# Side-chain swaps in a minibinder against a Pyramidobacter protein

The target is a DUF4406 domain-containing protein from Pyramidobacter.

Target sequence: MKIVYIAHPFHGTCGRYSLKDNFDDVKLICCKIIKNKPEVLPLSPVHLFSFLDARDEKENEKALDLCERLIPLCDEVWFFDSSPWVRGGVTWMESRGCIKEHRTALSRGVQVCNGREMLAHE

Starting minibinder: SRAAELATLRRRIRRRLQALFGDEEARAEPGSEAARKIRLMKGSLLQQTVDFLEARGFSEAEYRPLFN

Predicted starting complex, target first:
Amino acid sequence: MKIVYIAHPFHGTCGRYSLKDNFDDVKLICCKIIKNKPEVLPLSPVHLFSFLDARDEKENEKALDLCERLIPLCDEVWFFDSSPWVRGGVTWMESRGCIKEHRTALSRGVQVCNGREMLAHE
Amino acid sequence: SRAAELATLRRRIRRRLQALFGDEEARAEPGSEAARKIRLMKGSLLQQTVDFLEARGFSEAEYRPLFN
């Protein structure tokens, strides 16, 4: 059984529409993982830390700190682009948050995976 | 076994809750906004674990101890 950090864009390029669609996209992705990968527990930081206000600088810093602390507690980090239906969706490489998570995973020695490839392989 | 898998997961999740929130929860004023947000985030981690366990066919009676 693996605990996997789900790195996925959040802000996107279309304001509140991107935020809502990315939030929903991560939920759908986690549901697919649970259904198709019975040995994987996906953890979504987007949902986990949603109770912190990203517009408040101190709370945003808290959320980023918690993400940095969560990554080394997971077995792997899986990176996803926004799904095609997401309004203002982006690739994870276009997301500053995902780029920071990628750097953290590498510096802490946590395995980095392409999330869509992992889902496609049974 | 099923019981061993659940026991292992419970220990792993509790360790993560402690690592992420333990010190801050101990310092937070009871009833404060900070304490409320910590409780909500812990609840979210537990709910994501429950979603996994239910997809694996565990019943509420089996996973209820995660909330102790």
């Amino acid at each position: 059984m693996k605990i996997v950090y789900i790195a996925h864009p959040f802000h996107g390029t279309c304001g509140r529409y991107s935020l809502k669609d990315n939030f929903d996209d991560v939920k759908l992705i986690c549901c697919k993982i649970i259904k198709n990968k019975p040995e994987v527990l996906p953890l979504s930081p987007v949902h986990l830390f949603s109770f912190l206000d990203a517009r408040d600088e101190k709370e945003n810093e808290k959320a980023l700190d918690l993400c940095e602390r969560l990554i080394p507690l997971c077995d792997e980090v899986w990176f996803f682009d926004s799904s095609p239906w997401v309004r203002g969706g982006v690739t994870w490489m276009e997301s500053r948050g995902c780029i920071k998570e990628h750097r953290t995973a590498l510096s802490r020695g946590v395995q980095v995976c392409n999330g869509r490839e992992m889902l496609a392989h049974e | 076994s099923r019981a061993a898998e659940l026991a292992t997961l419970r220990r792993r999740i509790r360790r993560r809750l402690q690592a992420l929130f333990g010190d801050e929860e101990a310092r937070a004023e009871p009833g404060s906004e900070a304490a409320r947000k910590i409780r909500l985030m812990k609840g979210s981690l537990l709910q994501q674990t429950v979603d996994f366990l239910e997809a694996r066919g565990f019943s509420e009676a089996e996973y209820r101890p995660l909330f102790n």

All structures and changes in binding here were computed, and none was checked by experiment.

## 1. Leu9Val

Leu9, in the binder's first helix, packed against the target's Met1 and Leu41. The mutant scored above the starting design and became the parent, the design on which further swaps were made. Valine kept only Met1, while binder Lys37 gained target Phe51 and binder Arg56 stopped packing on target Pro38. These shifts offer no clear explanation.

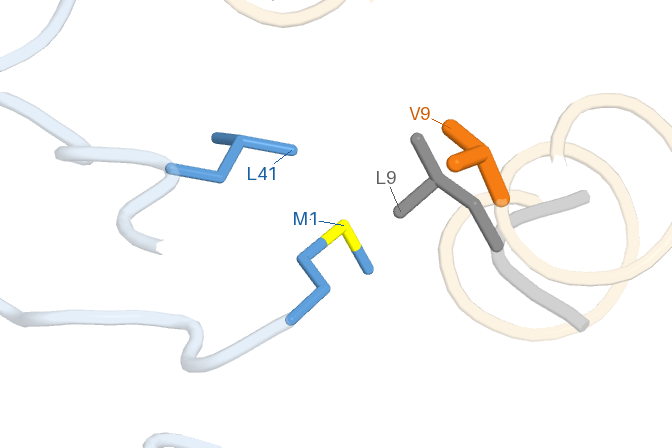
Leu9Val near target Met1 and Leu41, with the old side chain gray, the new one orange and target residues blue. In every panel, a dashed line is a polar contact in that particular model; a bond that most other predictions lack is treated as absent in the text.

## 2. Glu24Leu

Glu24, in the first helix, formed a salt bridge with target Lys62. The swap was predicted to impair binding severely. Leucine only grazed target Leu66, binder Phe21 lost that residue, and binder Ala19 and Leu20 lost backbone hydrogen bonds to target Arg69. This wider loosening may have mattered more than the bridge itself.

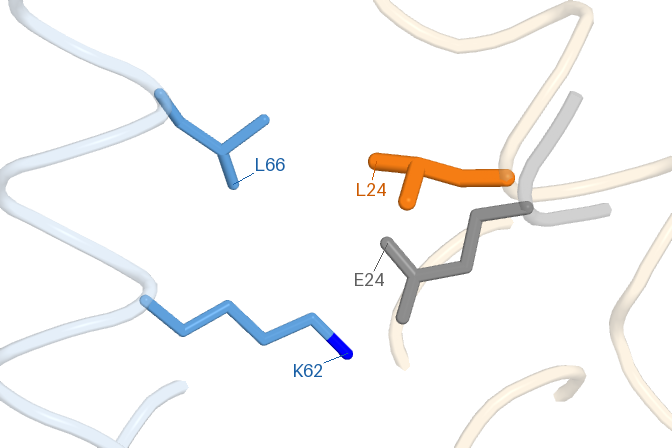
Glu24Leu beside target Lys62 and Leu66.

## 3. Leu40Arg

Leu40, in the second helix, rested on target Phe51. By the model, the mutant was far less likely to bind. Arginine still reached Phe51, but binder Met41 and Leu45 lost target Leu52 and Leu48, respectively, and binder Asp51 lost a salt bridge to target Lys27. A long, charged side chain probably disturbed the hydrophobic packing nearby.

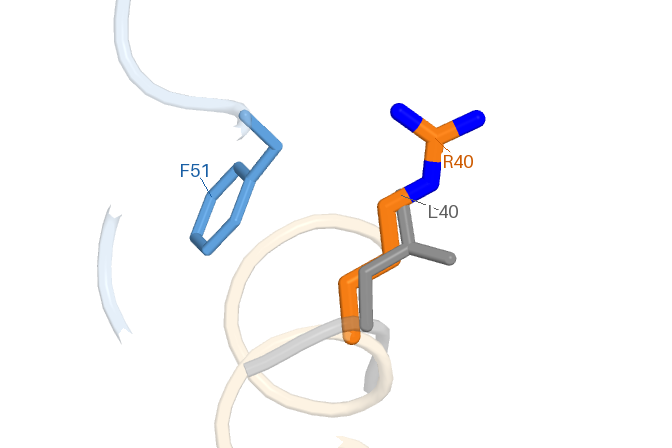
Leu40Arg beside target Phe51.

## 4. Ile38Tyr + Arg56Val

In the second helix, Ile38 had no lasting target contact, while Arg56 hydrogen-bonded to the backbone of target Pro38 and paired with target Glu39. The mutant scored far below the parent. It could not be placed reliably on the target, so no new contacts could be read, and neither swap could be blamed alone.

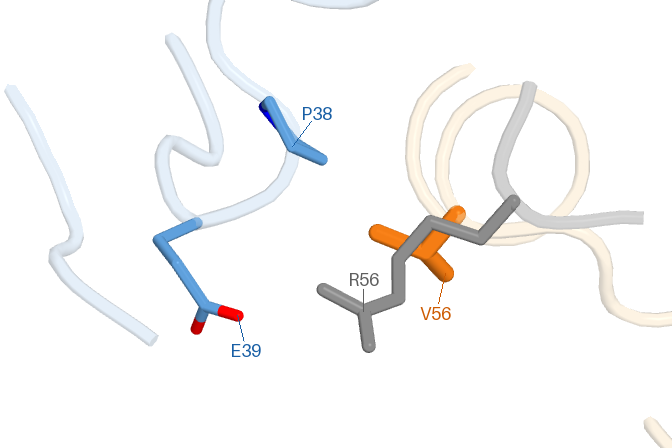
Arg56Val near target Pro38 and Glu39, with the mutant overlaid on the parent's pose.

## 5. Ser44Asn

Ser44, in the second helix, sat against target Leu48. Asparagine was predicted to impair binding greatly. It added hydrogen bonds to target Ser50 and the backbone of His47 and Leu48, yet binder Ala19, Phe21 and Met41 all lost contacts. Fitting the larger side chain may have shifted the binder at a cost those bonds could not repay.

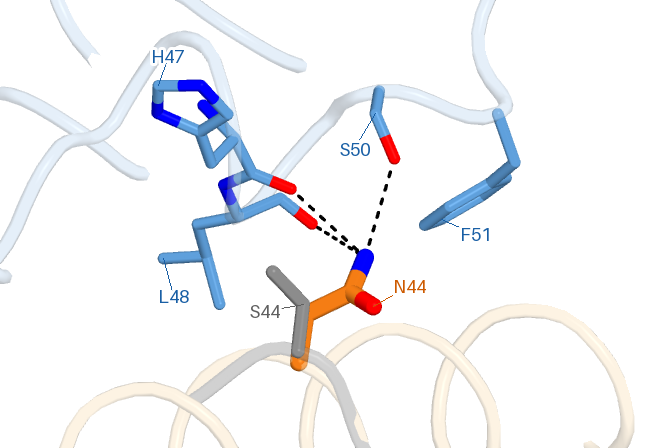
Ser44Asn among target His47, Leu48, Ser50 and Phe51.

## 6. Arg16Ile + Glu24Asp

Arg16, in the first helix, lay on target Ile3 and Leu73 and hydrogen-bonded to the latter's backbone; Glu24 paired with target Lys62. Together the swaps were predicted to improve binding, and this mutant became the parent. Ile16 packed on target Leu70 and Leu73, Asp24 kept the salt bridge, and binder Arg12 took over the backbone bond. Isoleucine plausibly suited the two leucines, though this mutant alone could not apportion credit.

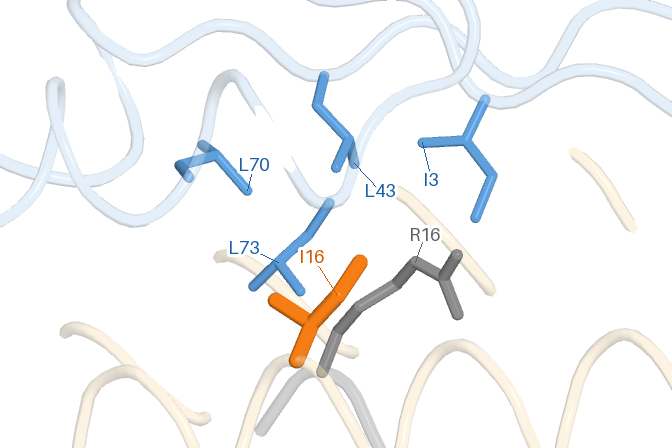
Arg16Ile among target Ile3, Leu43, Leu70 and Leu73.

## 7. Arg12Tyr

Arg12, in the first helix, touched target Ile3, bonded to the Leu73 backbone and formed a salt bridge with Asp75. The mutant scored level with the parent and was not kept. Tyrosine gave up both polar links and packed on target Met1 and Ile3. That packing, with a new bridge from binder Asp24 to target Arg69, may have compensated.

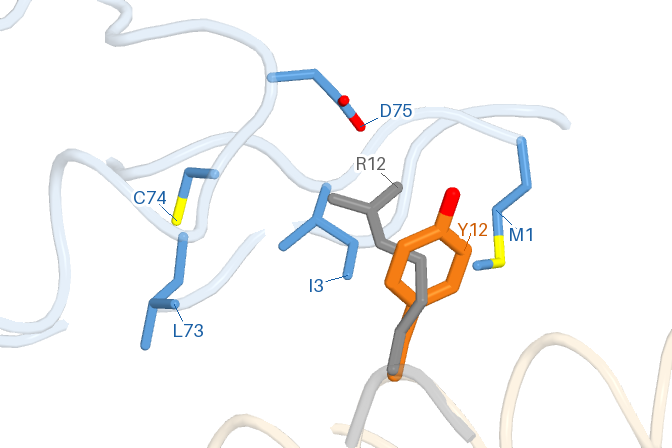
Arg12Tyr near target Met1, Ile3, Leu73 and Asp75.

## 8. Asp24Leu + Lys37Gln

Asp24 paired with target Lys62, while Lys37, in the second helix, lay on target Phe51 and paired with Glu59. Predicted binding was about the same, so the parent stayed. Leu24 made only glancing contacts, but Gln37 hydrogen-bonded to target Glu59 and the Phe51 backbone and packed on Leu52. Neither salt bridge seemed indispensable in this combination.

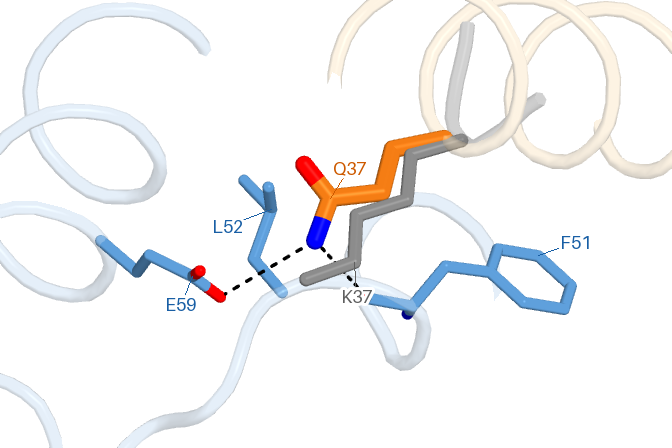
Lys37Gln beside target Phe51, Leu52 and Glu59.

## 9. Met41Arg + Phe52Met

In the second helix, Met41 nestled among target Leu48, Phe49, Phe51 and Leu52, and Phe52 covered target Met1, Val40 and Leu41. The double mutant was much less likely to bind, by the model. Arg41 gained a salt bridge to target Glu59 but retained only Phe49 from its cluster; Met52 touched target Ile34 and Leu41. Thinner hydrophobic packing at either site could explain the drop.

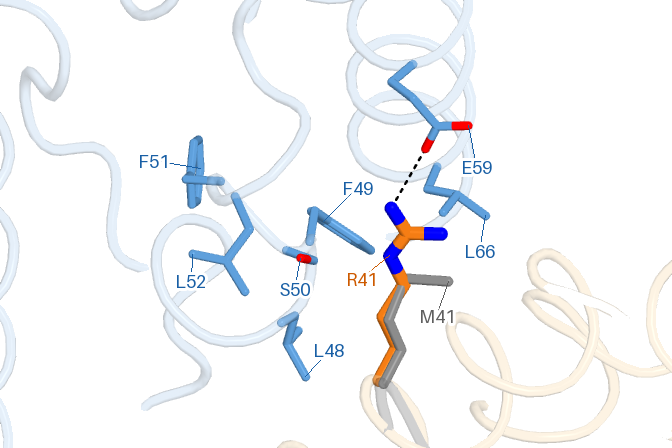
Met41Arg amid target Leu48, Phe49, Phe51, Leu52 and Glu59.

## 10. Val9Leu + Asp24Leu

Val9 touched target Met1, and Asp24 paired with target Lys62. The mutant scored on a par with the parent, which was retained. Leu9 kept Met1, Leu24 brushed target Leu66, and binder Asp23 formed a bridge to target Arg69, perhaps replacing the lost one. Leucine at 24 was again tolerated, unlike in mutant 2, suggesting that its effect depended on the rest of the binder.

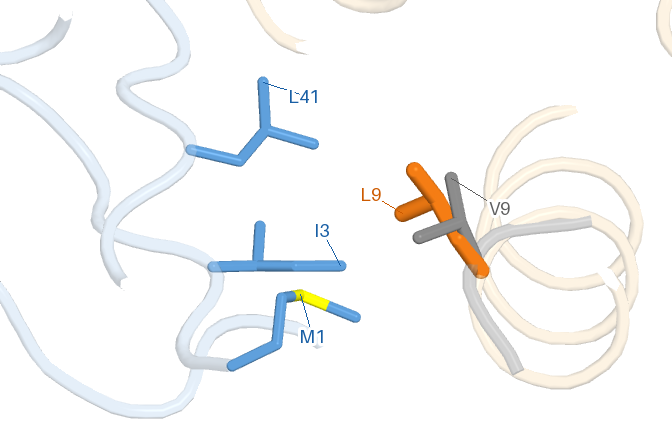
Val9Leu near target Met1, Ile3 and Leu41.

## 11. Asp24Glu

This swap lengthened the acidic side chain facing target Lys62. Predicted binding hardly changed, and aspartate stayed. Glutamate made the same salt bridge. Since this undid half of mutant 6 without evident cost, Arg16Ile probably supplied that earlier gain.

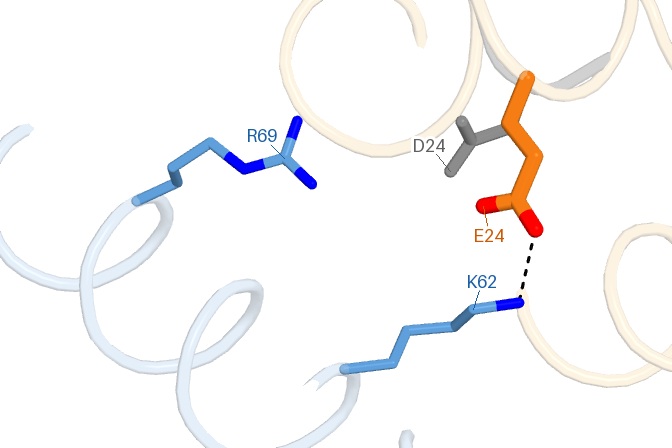
Asp24Glu near target Lys62 and Arg69.

## 12. Lys37Phe

Lys37 combined packing on target Phe51 with a salt bridge to Glu59. The mutant scored below the parent. The ring touched target Phe51, Leu52, Lys62 and Leu66, but binder Ile16, Met41 and Leu45 each lost a packing partner. It may have crowded the site, and unlike lysine or glutamine it offered Glu59 no polar partner.

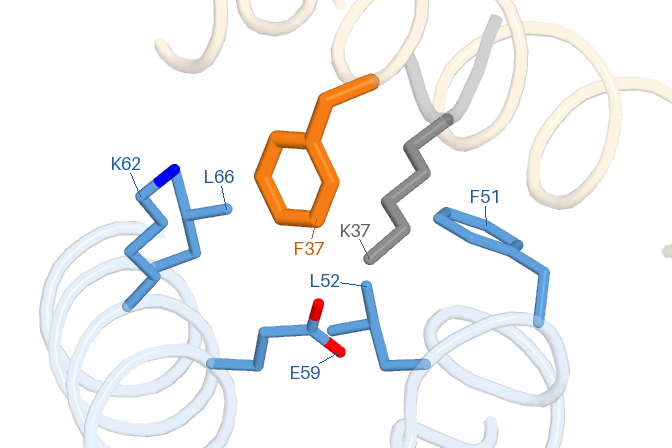
Lys37Phe among target Phe51, Leu52, Glu59, Lys62 and Leu66.

## 13. Phe21Met + Leu40Met

Phe21, in the first helix, packed on target Leu66, and Leu40 on target Phe51. The pair was predicted to impair binding. Met40 held Phe51, but Met21 found no stable partner, and binder Leu20 and Met41 lost packing on target Arg69 and Leu52, respectively. Either flexible methionine may have filled its space less well.

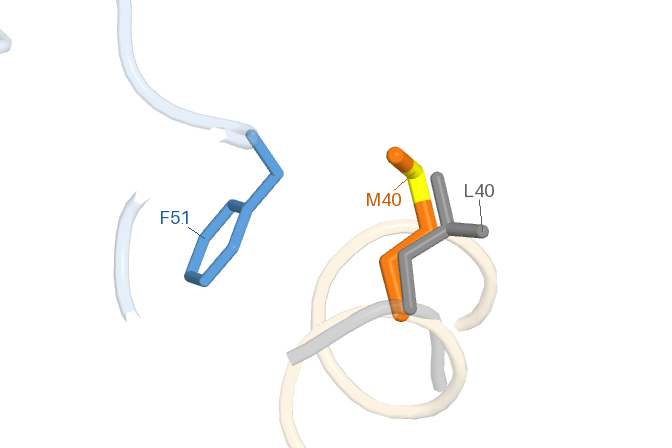
Leu40Met beside target Phe51.

## 14. Thr49Val

Thr49, in the second helix, made only faint contact with target Leu41. By the model, the mutant was about as likely to bind as the parent, which stayed. The similarly shaped valine was just as distant, so the hydroxyl apparently contributed little.

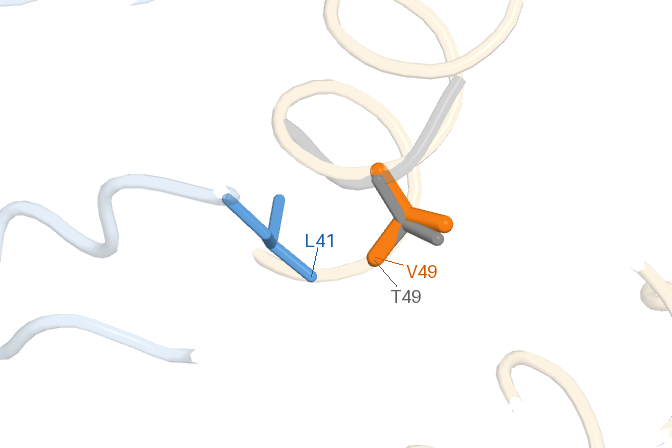
Thr49Val near target Leu41.

## 15. Arg56Val

Arg56 hydrogen-bonded to the backbone of target Ile34 and Pro38 and packed on the proline. The swap left predicted binding essentially unchanged and was not adopted. Valine kept only the packing, suggesting that the bonds added little. This cast suspicion on Ile38Tyr in mutant 4, although the parent there was different.

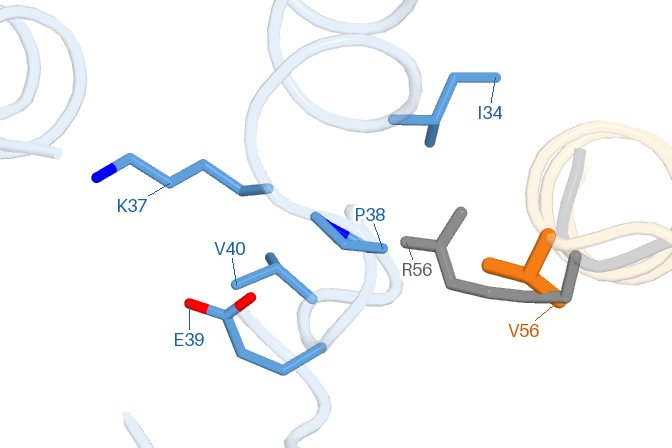
Arg56Val near target Ile34, Pro38 and Glu39.

## 16. Ile13Val

Ile13, in the first helix, lightly brushed target Ile3 and Leu41. The mutant scored about even with the parent and was set aside. Valine skimmed only Leu41, so the missing methyl group had probably done little at the interface.

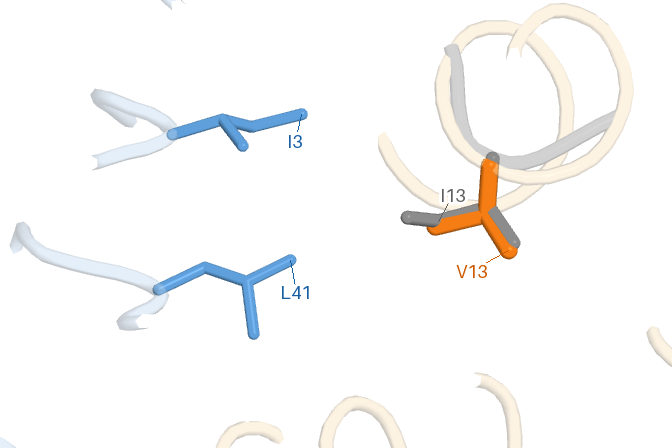
Ile13Val near target Ile3 and Leu41.

## 17. Gln48His

Gln48, in the second helix, hydrogen-bonded to the backbone of target Ser44. No clear change in binding was predicted, and the parent stood. Histidine preserved the bond and added packing on target Leu43 and Leu48, while binder Ile16 lost target Leu70. The gains and the loss may have cancelled.

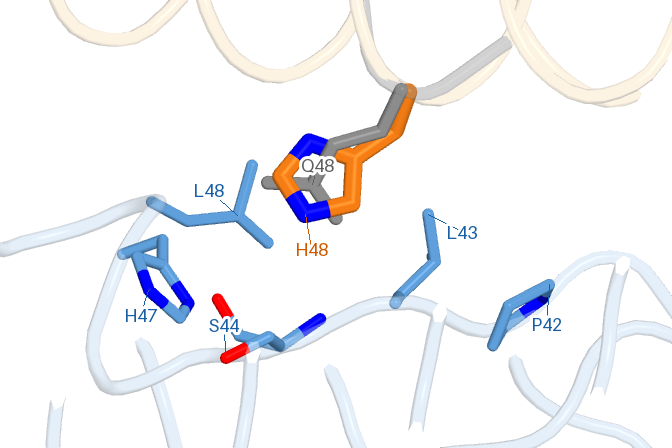
Gln48His near target Leu43, Ser44 and Leu48.

## The resulting design

The best design was mutant 6, carrying Leu9Val + Arg16Ile + Glu24Asp. It scored far above the starting design, and its interface was modelled with confidence.

Final sequence: SRAAELATVRRRIRRILQALFGDDEARAEPGSEAARKIRLMKGSLLQQTVDFLEARGFSEAEYRPLFN

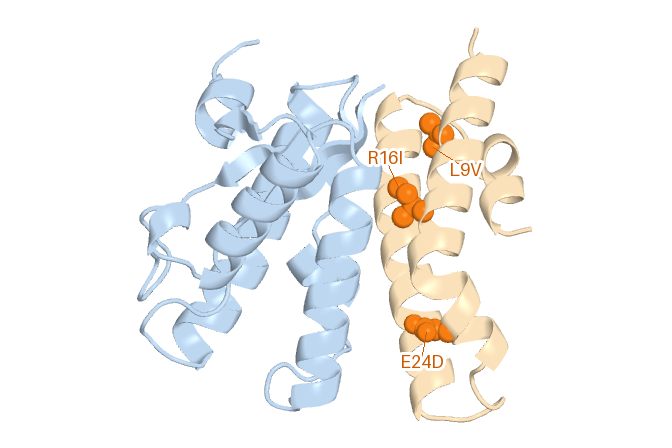
The final complex, with the target pale blue, the binder pale orange and side chains changed from the start as orange spheres.

## What the target wants

The predictions favored hydrophobic packing from both binder helices. In the first, that meant isoleucine at 16 against target Leu70 and Leu73, with Leu20 and Phe21 covering target Leu66. In the second, it meant Leu40 and Met41 on the target patch spanning Leu48 to Leu52, and Phe52 on target Met1, Val40 and Leu41. Binder residues 21, 41 and 52 were changed only in pairs, and 20 never, so their individual importance remained an inference. Valine at 9 helped initially, though leucine was later tolerated alongside another swap.

Among the binder's polar positions, the predictions favored a small residue at 44 and a partner for target Glu59 at 37. Either acid at 24 suited target Lys62, and removing it was tolerated in some settings but very costly in another. Binder positions 12, 13, 48, 49 and 56 each accepted a substitute without gain.

The model argued against arginine at 40, asparagine at 44 and phenylalanine at 37, and less directly against arginine at 41 and tyrosine at 38. Extra hydrogen bonds or salt bridges did not rescue mutants that disturbed the hydrophobic packing, and every mutant in which position 41 lost its hold on target Leu52 scored below its parent.